Side-chain replacements in an antibody Fv against a LexA DNA-binding domain protein

The target is a LexA repressor DNA-binding domain-containing protein from Chloroflexota: MSDDNPKNRDRVFEFIVEYKREHDGTAPSIKEIAQSCFLSKSTVKHHLFMLEREKRIRVVGRRAIEVIGGSWDMPDDEG

The starting Fv has heavy (H:) and light (L:) chains, each numbered sequentially: VH: DVQLVESGGGLVQPGGSLRLSCTVSGISIRDYSMTWVRQAPGKGLEYIGYISLLGNTNYADSVKGRFTISKDTSKNTVYLQMNSLRAEDTAVYYCARSLFFPTTFSLWGQGTLVTVSS VL: DIQMTQSPSTLSASVGDRVTITCQSSQNLRNGVHVSWYQQKPGKAPKLLIYWGDNLQSGVPSRFSGSGSGTEFTLTISSLQPDDFATYYCAGLGSSLTITFGQGTKLEIK

Here is the predicted structure of the unmutated complex.
Amino acid sequence: MSDDNPKNRDRVFEFIVEYKREHDGTAPSIKEIAQSCFLSKSTVKHHLFMLEREKRIRVVGRRAIEVIGGSWDMPDDEG
Amino acid sequence: DVQLVESGGGLVQPGGSLRLSCTVSGISIRDYSMTWVRQAPGKGLEYIGYISLLGNTNYADSVKGRFTISKDTSKNTVYLQMNSLRAEDTAVYYCARSLFFPTTFSLWGQGTLVTVSS
Amino acid sequence: DIQMTQSPSTLSASVGDRVTITCQSSQNLRNGVHVSWYQQKPGKAPKLLIYWGDNLQSGVPSRFSGSGSGTEFTLTISSLQPDDFATYYCAGLGSSLTITFGQGTKLEIK
């Protein structure tokens, strides 16, 4: 199935990164990911599960997804 | 200040090859998707292709198989390799900083002219 | 494989006029998150005006606005100024993940 290919997982990941950059760190909803990436909601959930297992993201809440290694511009402890 | 500067345009014969460069300053191309767009003289804008943060590429059907986008993050430069050039490839070529979603080309270079003619 | 069809191709208007330019997409783009609008003056690179269908880019005058949903999207200039005579393009991202520009609308002084 075309929706399950690795390029779609990269696209979901890149969308999350770019969305957070443009929205002050707020993560996109599953519906927004599905619409923007032209995927079903179930396929998006699958990719989010795989991204988390791959240690590329961590889902913290409904609109809270951490990008592992991607929030580099934020102060760690000096701020 | 962020700047995108295209170079490498010029006159080339049909069937020839040319490599365009887009040198970026002020931001790292590791953090942004980059897109090539062209405009034939007197005509509208035409999407060529992009390269994503992770290096994934996408191309318009009109150039697929002939054009290749690559990047060198150590030089902060995006390339457009153009092979098997045709007269209809004559255009000003722009690079743009793009967001993978939505279709947002927020910063554009000044363009470089490619003329394909005998 | 999305098509973006702009109308009109040429629009004549006077300073102070309200102007509307329409873009029709061959695919349903729902709330227009995949639609953006650009202004281009001769010899210059395009300039982003509106992104995500209705969001005004920083530095763009508030007389510009975007709207629409489904397959019909519009750019409106509420009170045309001399600086606004230019060519306008919509752009859309379709399910094939390619970007297509509309054919352009040349806005001319009447």

All structures and effects on binding described here are computed predictions, not measurements.

The first step, H:S52E, replaces a CDR-H2 serine that hydrogen bonds to target E14. The variant is expected to be a weaker binder and is set aside. It has no reliable modelled pose, but a longer, negatively charged side chain would probably crowd and repel the carboxylate that serine pairs with.

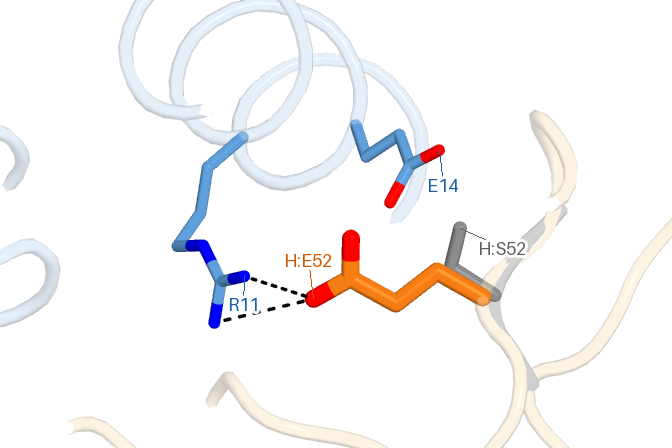
H:S52E near target R11 and E14, with the old side chain in gray, the new one in orange and target residues in blue. Each close-up shows one of several predicted models, with close polar atoms joined by dashes; the discussion ignores those that don't recur across predictions.

In CDR-L1, L:R30G removes an arginine that only grazes target Q35. The replacement is predicted to be beneficial and enters the parent sequence, the running best on which each step builds. Glycine makes no lasting target contact, so the benefit may come from freeing the loop or shedding a long, little-used side chain.

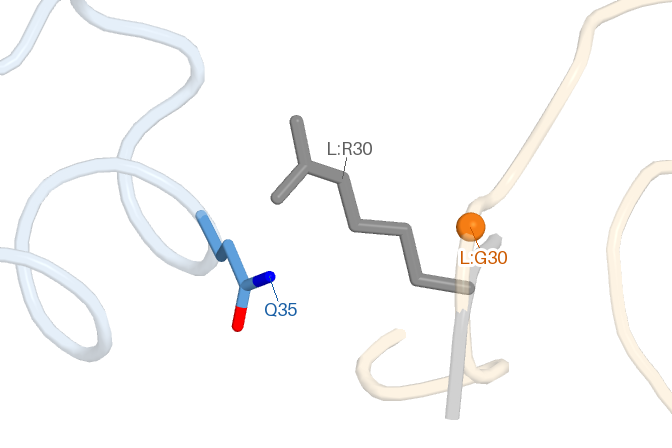
L:R30G beside target Q35.

The next step pairs H:S33I in CDR-H1 with H:F100W in CDR-H3. The serine lightly touches target E18, while the phenylalanine lies against target F15, E18, Y19, E22 and H23 and hydrogen bonds to E18 through its backbone. The calculation strongly disfavors the pair, and it is dropped. No dependable pose emerges; either larger side chain might overfill the space around target E18.

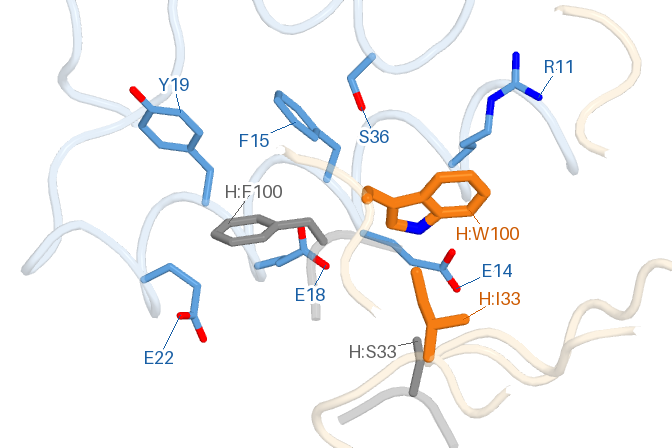
H:S33I and H:F100W among target R11, E14, F15, E18, Y19 and E22.

H:L99Y alters a CDR-H3 leucine resting against target E22. This is expected to reduce affinity, so leucine stays. Yet the tyrosine packs against target E18 and E22 and hydrogen bonds to the latter, while H:D31 gains a salt bridge to target R21 and H:S33 a hydrogen bond to target E18. These added contacts do not explain the result.

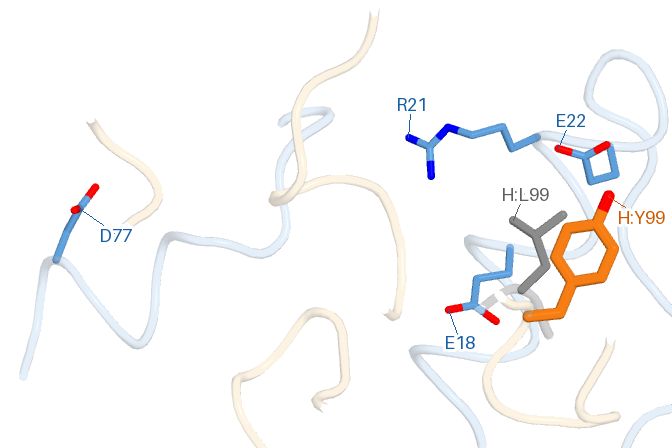
H:L99Y with target E18, R21 and E22.

H:S33A takes the hydroxyl from the serine that brushes target E18. The change is predicted to be neutral and is not adopted. Alanine touches the same glutamate just as lightly, and L:V33 loses its packing against target Q35. The hydroxyl appears to contribute little in this parent sequence.

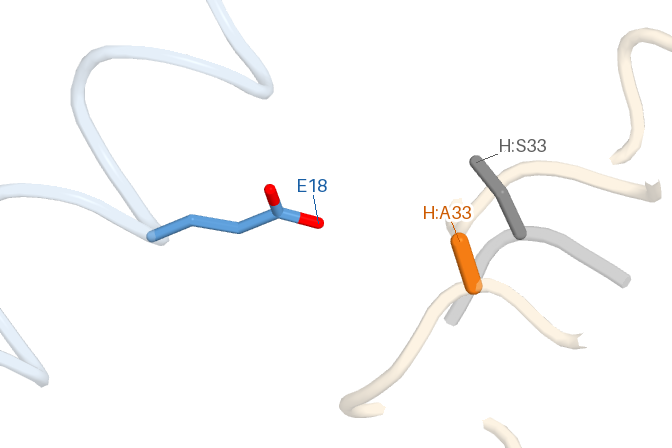
H:S33A next to target E18.

H:G26N, at a CDR-H1 glycine with no persistent target contact, is combined with L:S95G, at a CDR-L3 serine lying against target F38. Computed affinity is essentially unchanged, and the parent sequence stands. The asparagine also makes no lasting contact, and the new glycine only skims target F38, suggesting that the serine's packing is dispensable.

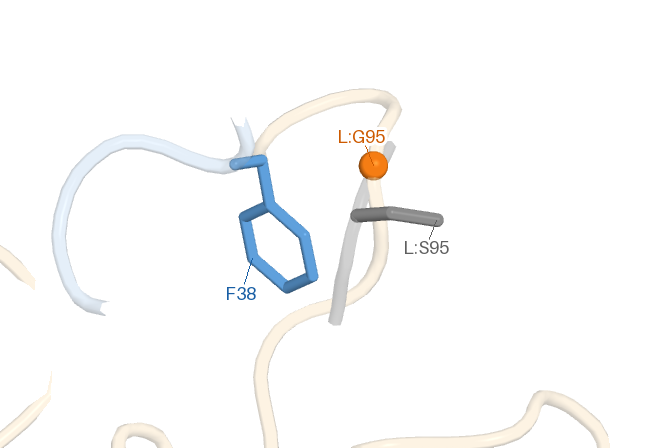
L:S95G beside target F38.

The following step combines H:L54A, L:L93I and L:S95G. In CDR-H2, H:L54 packs against target D10 and E14, with a backbone hydrogen bond to the latter; both CDR-L3 residues meet target F38. The set is computed to be highly unfavorable and is discarded. The variant cannot be placed with confidence. Since L:S95G is tolerated in the previous step, lost nonpolar bulk at H:54 or altered branching at L:93 is the likelier cause.

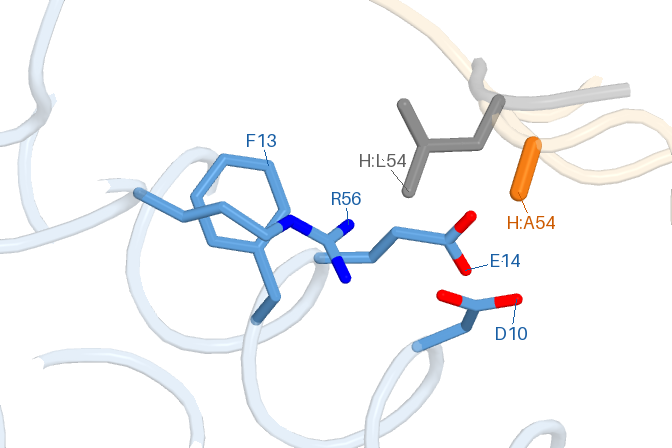
H:L54A with target D10, F13, E14 and R56.

H:G26Q and H:L99F revisit the noncontacting glycine and the leucine on target E22. Together they are predicted to be neutral, and neither is kept. Glutamine finds no stable partner, and phenylalanine grazes target E18, R21 and E22. Elsewhere, H:L53 gains packing against target V17, and L:W52 shifts from target H23 to F15. A ring seems acceptable at H:99, so tyrosine's penalty may stem from its hydroxyl, which is costly to remove from water.

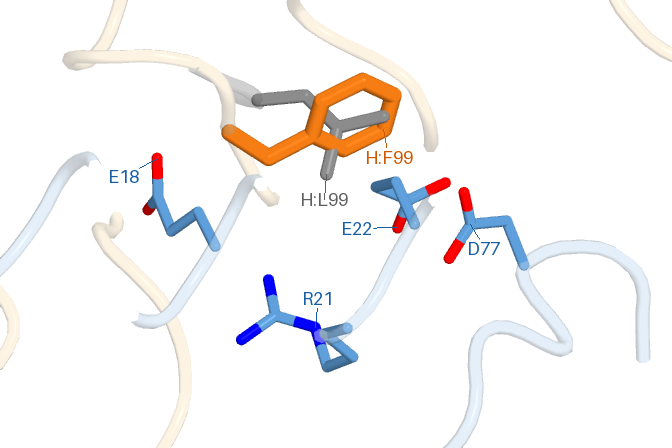
H:L99F near target E18, R21 and E22.

H:F100K and H:F101R put positive charges into CDR-H3. The first phenylalanine covers the target patch around F15 and Y19, the second leans on target R11, and both backbones hydrogen bond to target E18. This variant is expected to be a much weaker binder and is not retained. Its pose is uncertain. Although acidic target residues lie nearby, charge probably cannot substitute for nonpolar packing, and the new arginine may repel target R11.

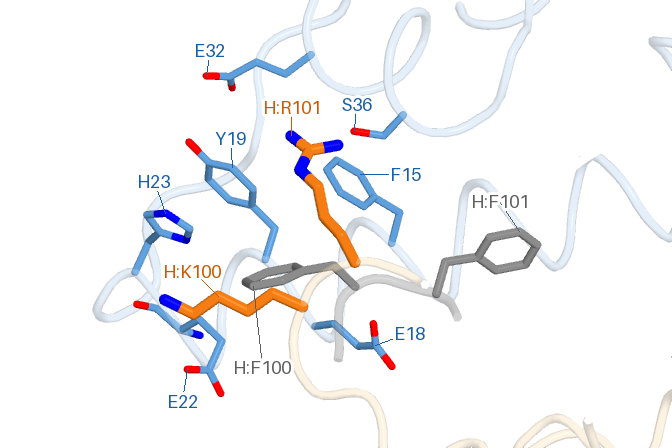
H:F100K and H:F101R laid onto the earlier design's pose, with target F15, E18, Y19, E22 and H23.

H:S52P returns to the serine that hydrogen bonds to target E14. The replacement is predicted to be strongly deleterious, and serine remains. No trustworthy pose results. Like glutamate, proline cannot donate the serine's hydrogen bond, and its ring may also distort CDR-H2.

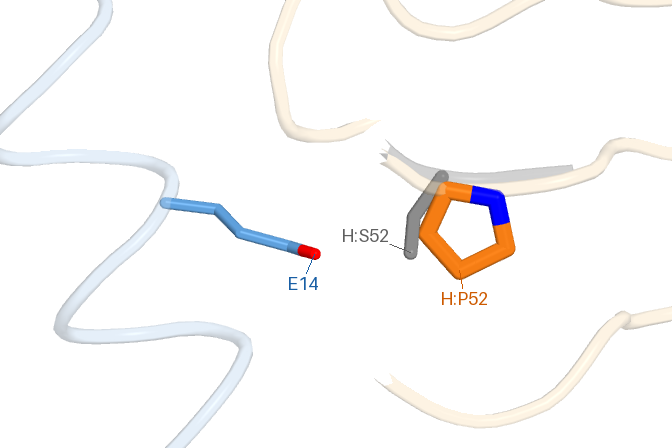
H:S52P laid onto the earlier design's pose, beside target E14.

H:F101L in CDR-H3 and L:L97F in CDR-L3 exchange side chains that both pack against target R11; H:F101 also has its backbone bond to target E18. The exchange is expected to enhance affinity, and both replacements join the parent sequence. H:L101 now meets target R11, S36 and C37, though without the backbone bond, and L:F97 meets target R11, C37 and F38. Moving the ring to the light chain plausibly fills this region better, but neither replacement can be credited alone.

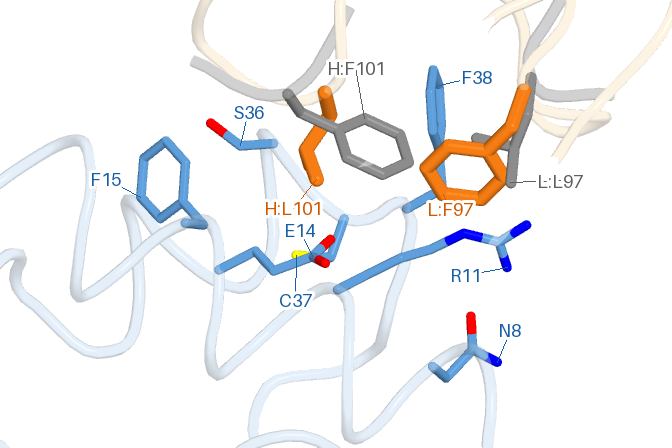
H:F101L and L:L97F among target R11, S36, C37 and F38.

Next come H:L99V, L:N31Q and the reversion L:F97L. The leucine skims target E18, R21 and E22, the CDR-L1 asparagine brushes target Q35, and the phenylalanine lies against target R11, C37 and F38. The combination is disfavored by the calculation and left behind. Valine lightly touches target E18 and E22, and glutamine holds no contact. L:L97 keeps only target R11, although L:L93 gains packing against target F38. The shorter reach at L:97 is a plausible cause, with the other replacements possibly contributing.

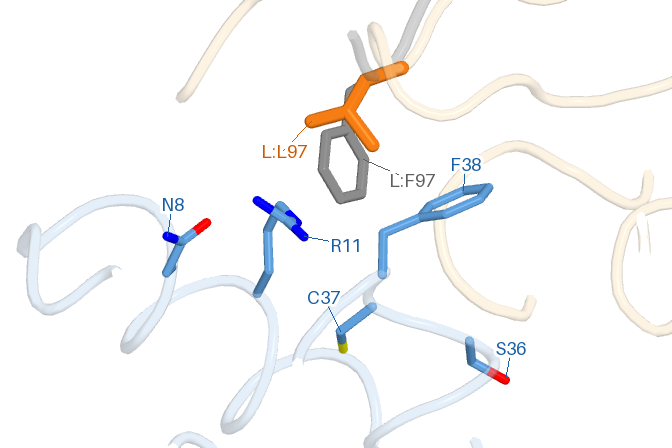
L:F97L with target R11, S36, C37 and F38.

H:F105I in CDR-H3 and L:D54S in CDR-L2, both at residues without stable target contacts, accompany L:S95P, at the serine against target F38. The calculation favors this set, which passes into the parent sequence. Proline keeps the contact with target F38, while the other two new residues still have no steady partner. H:L53 gains packing against target V17, and backbone hydrogen bonds form from H:T57 to target K7 and from H:L101 to target E18. Proline may stiffen CDR-L3 while offering the aromatic ring a nonpolar face, though indirect effects of the other replacements are also possible.

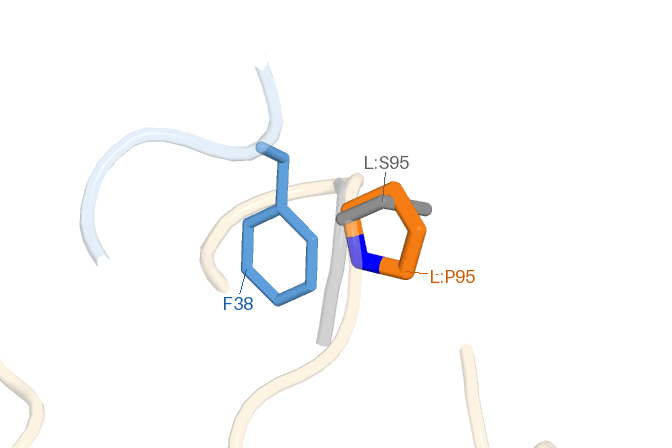
L:S95P beside target F38.

Another step joins H:L53G, H:L99D and L:L93F. These leucines respectively pack against target E14, V17 and E18, graze target E18, R21 and E22, and rest on target F38. Affinity is expected to fall sharply, and the parent sequence is kept. Glycine offers only a backbone hydrogen bond to target E14, aspartate sits close to the like charges of target E18 and E22, and phenylalanine still meets target F38. L:N31 gains a hydrogen bond to target Q35, but H:S33 and H:L101 lose theirs to target E18, as does L:H34 to the target S36 backbone. Charge repulsion and lost CDR-H2 packing probably both contribute.

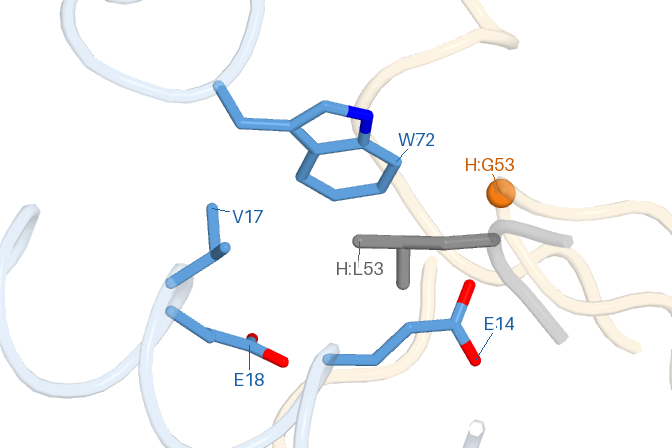
H:L53G with target E14, V17 and E18.

H:F100Q replaces the ring spanning target F15, E18, Y19, E22 and H23. It is computed to be unfavorable, so phenylalanine stays. Glutamine preserves the backbone bond to target E18 and part of the packing, but no longer covers target F15 or H23. H:L101 shifts from target R11 to S36, and both it and H:S33 lose hydrogen bonds to target E18. The ring likely both covers this patch and positions its neighbors.

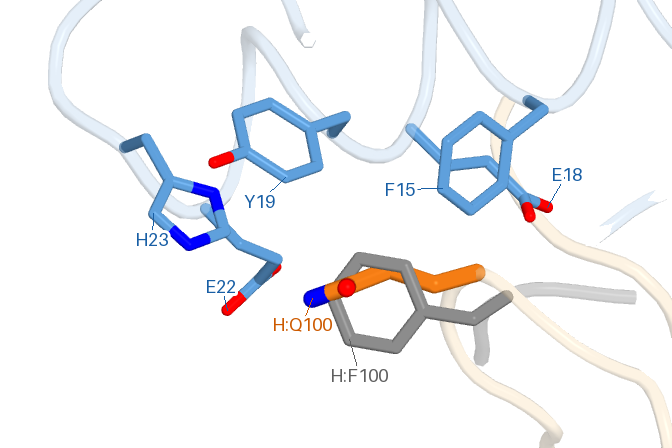
H:F100Q among target F15, E18, Y19, E22 and H23.

The best design overall carries H:F101L, H:F105I, L:R30G, L:D54S, L:S95P and L:L97F. It is expected to be a much stronger binder than the starting Fv, although its interface is predicted with only moderate confidence. Its sequence is: VH: DVQLVESGGGLVQPGGSLRLSCTVSGISIRDYSMTWVRQAPGKGLEYIGYISLLGNTNYADSVKGRFTISKDTSKNTVYLQMNSLRAEDTAVYYCARSLFLPTTISLWGQGTLVTVSS VL: DIQMTQSPSTLSASVGDRVTITCQSSQNLGNGVHVSWYQQKPGKAPKLLIYWGSNLQSGVPSRFSGSGSGTEFTLTISSLQPDDFATYYCAGLGPSFTITFGQGTKLEIK

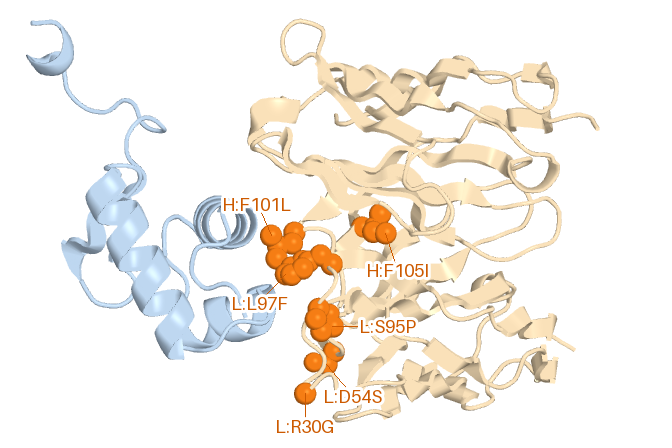
The final complex, with the target in pale blue, the binder in pale orange and side chains that differ from the start as orange spheres.

Against this target, the predictions favor uncharged hydrogen bonding and nonpolar packing along the acidic helical face. They favor a small donor at H:S52 for target E14, backbone bonds from H:100 and H:101 to target E18, and phenylalanine at H:100 over target F15, Y19 and H23. On the evidence of combined replacements, they also favor keeping leucines at H:53 and H:54, pairing H:L101 with an aromatic L:F97 at target R11, and surrounding target F38 with L:L93, L:P95 and L:F97. At the rim, glycine is preferred to arginine at L:30. The predictions disfavor glutamate or proline at H:52, tyrosine at H:99 and glutamine at H:100. Less directly, they argue against an acid at H:99, positive charges at H:100 and H:101, and enlarging H:33 and H:100 together.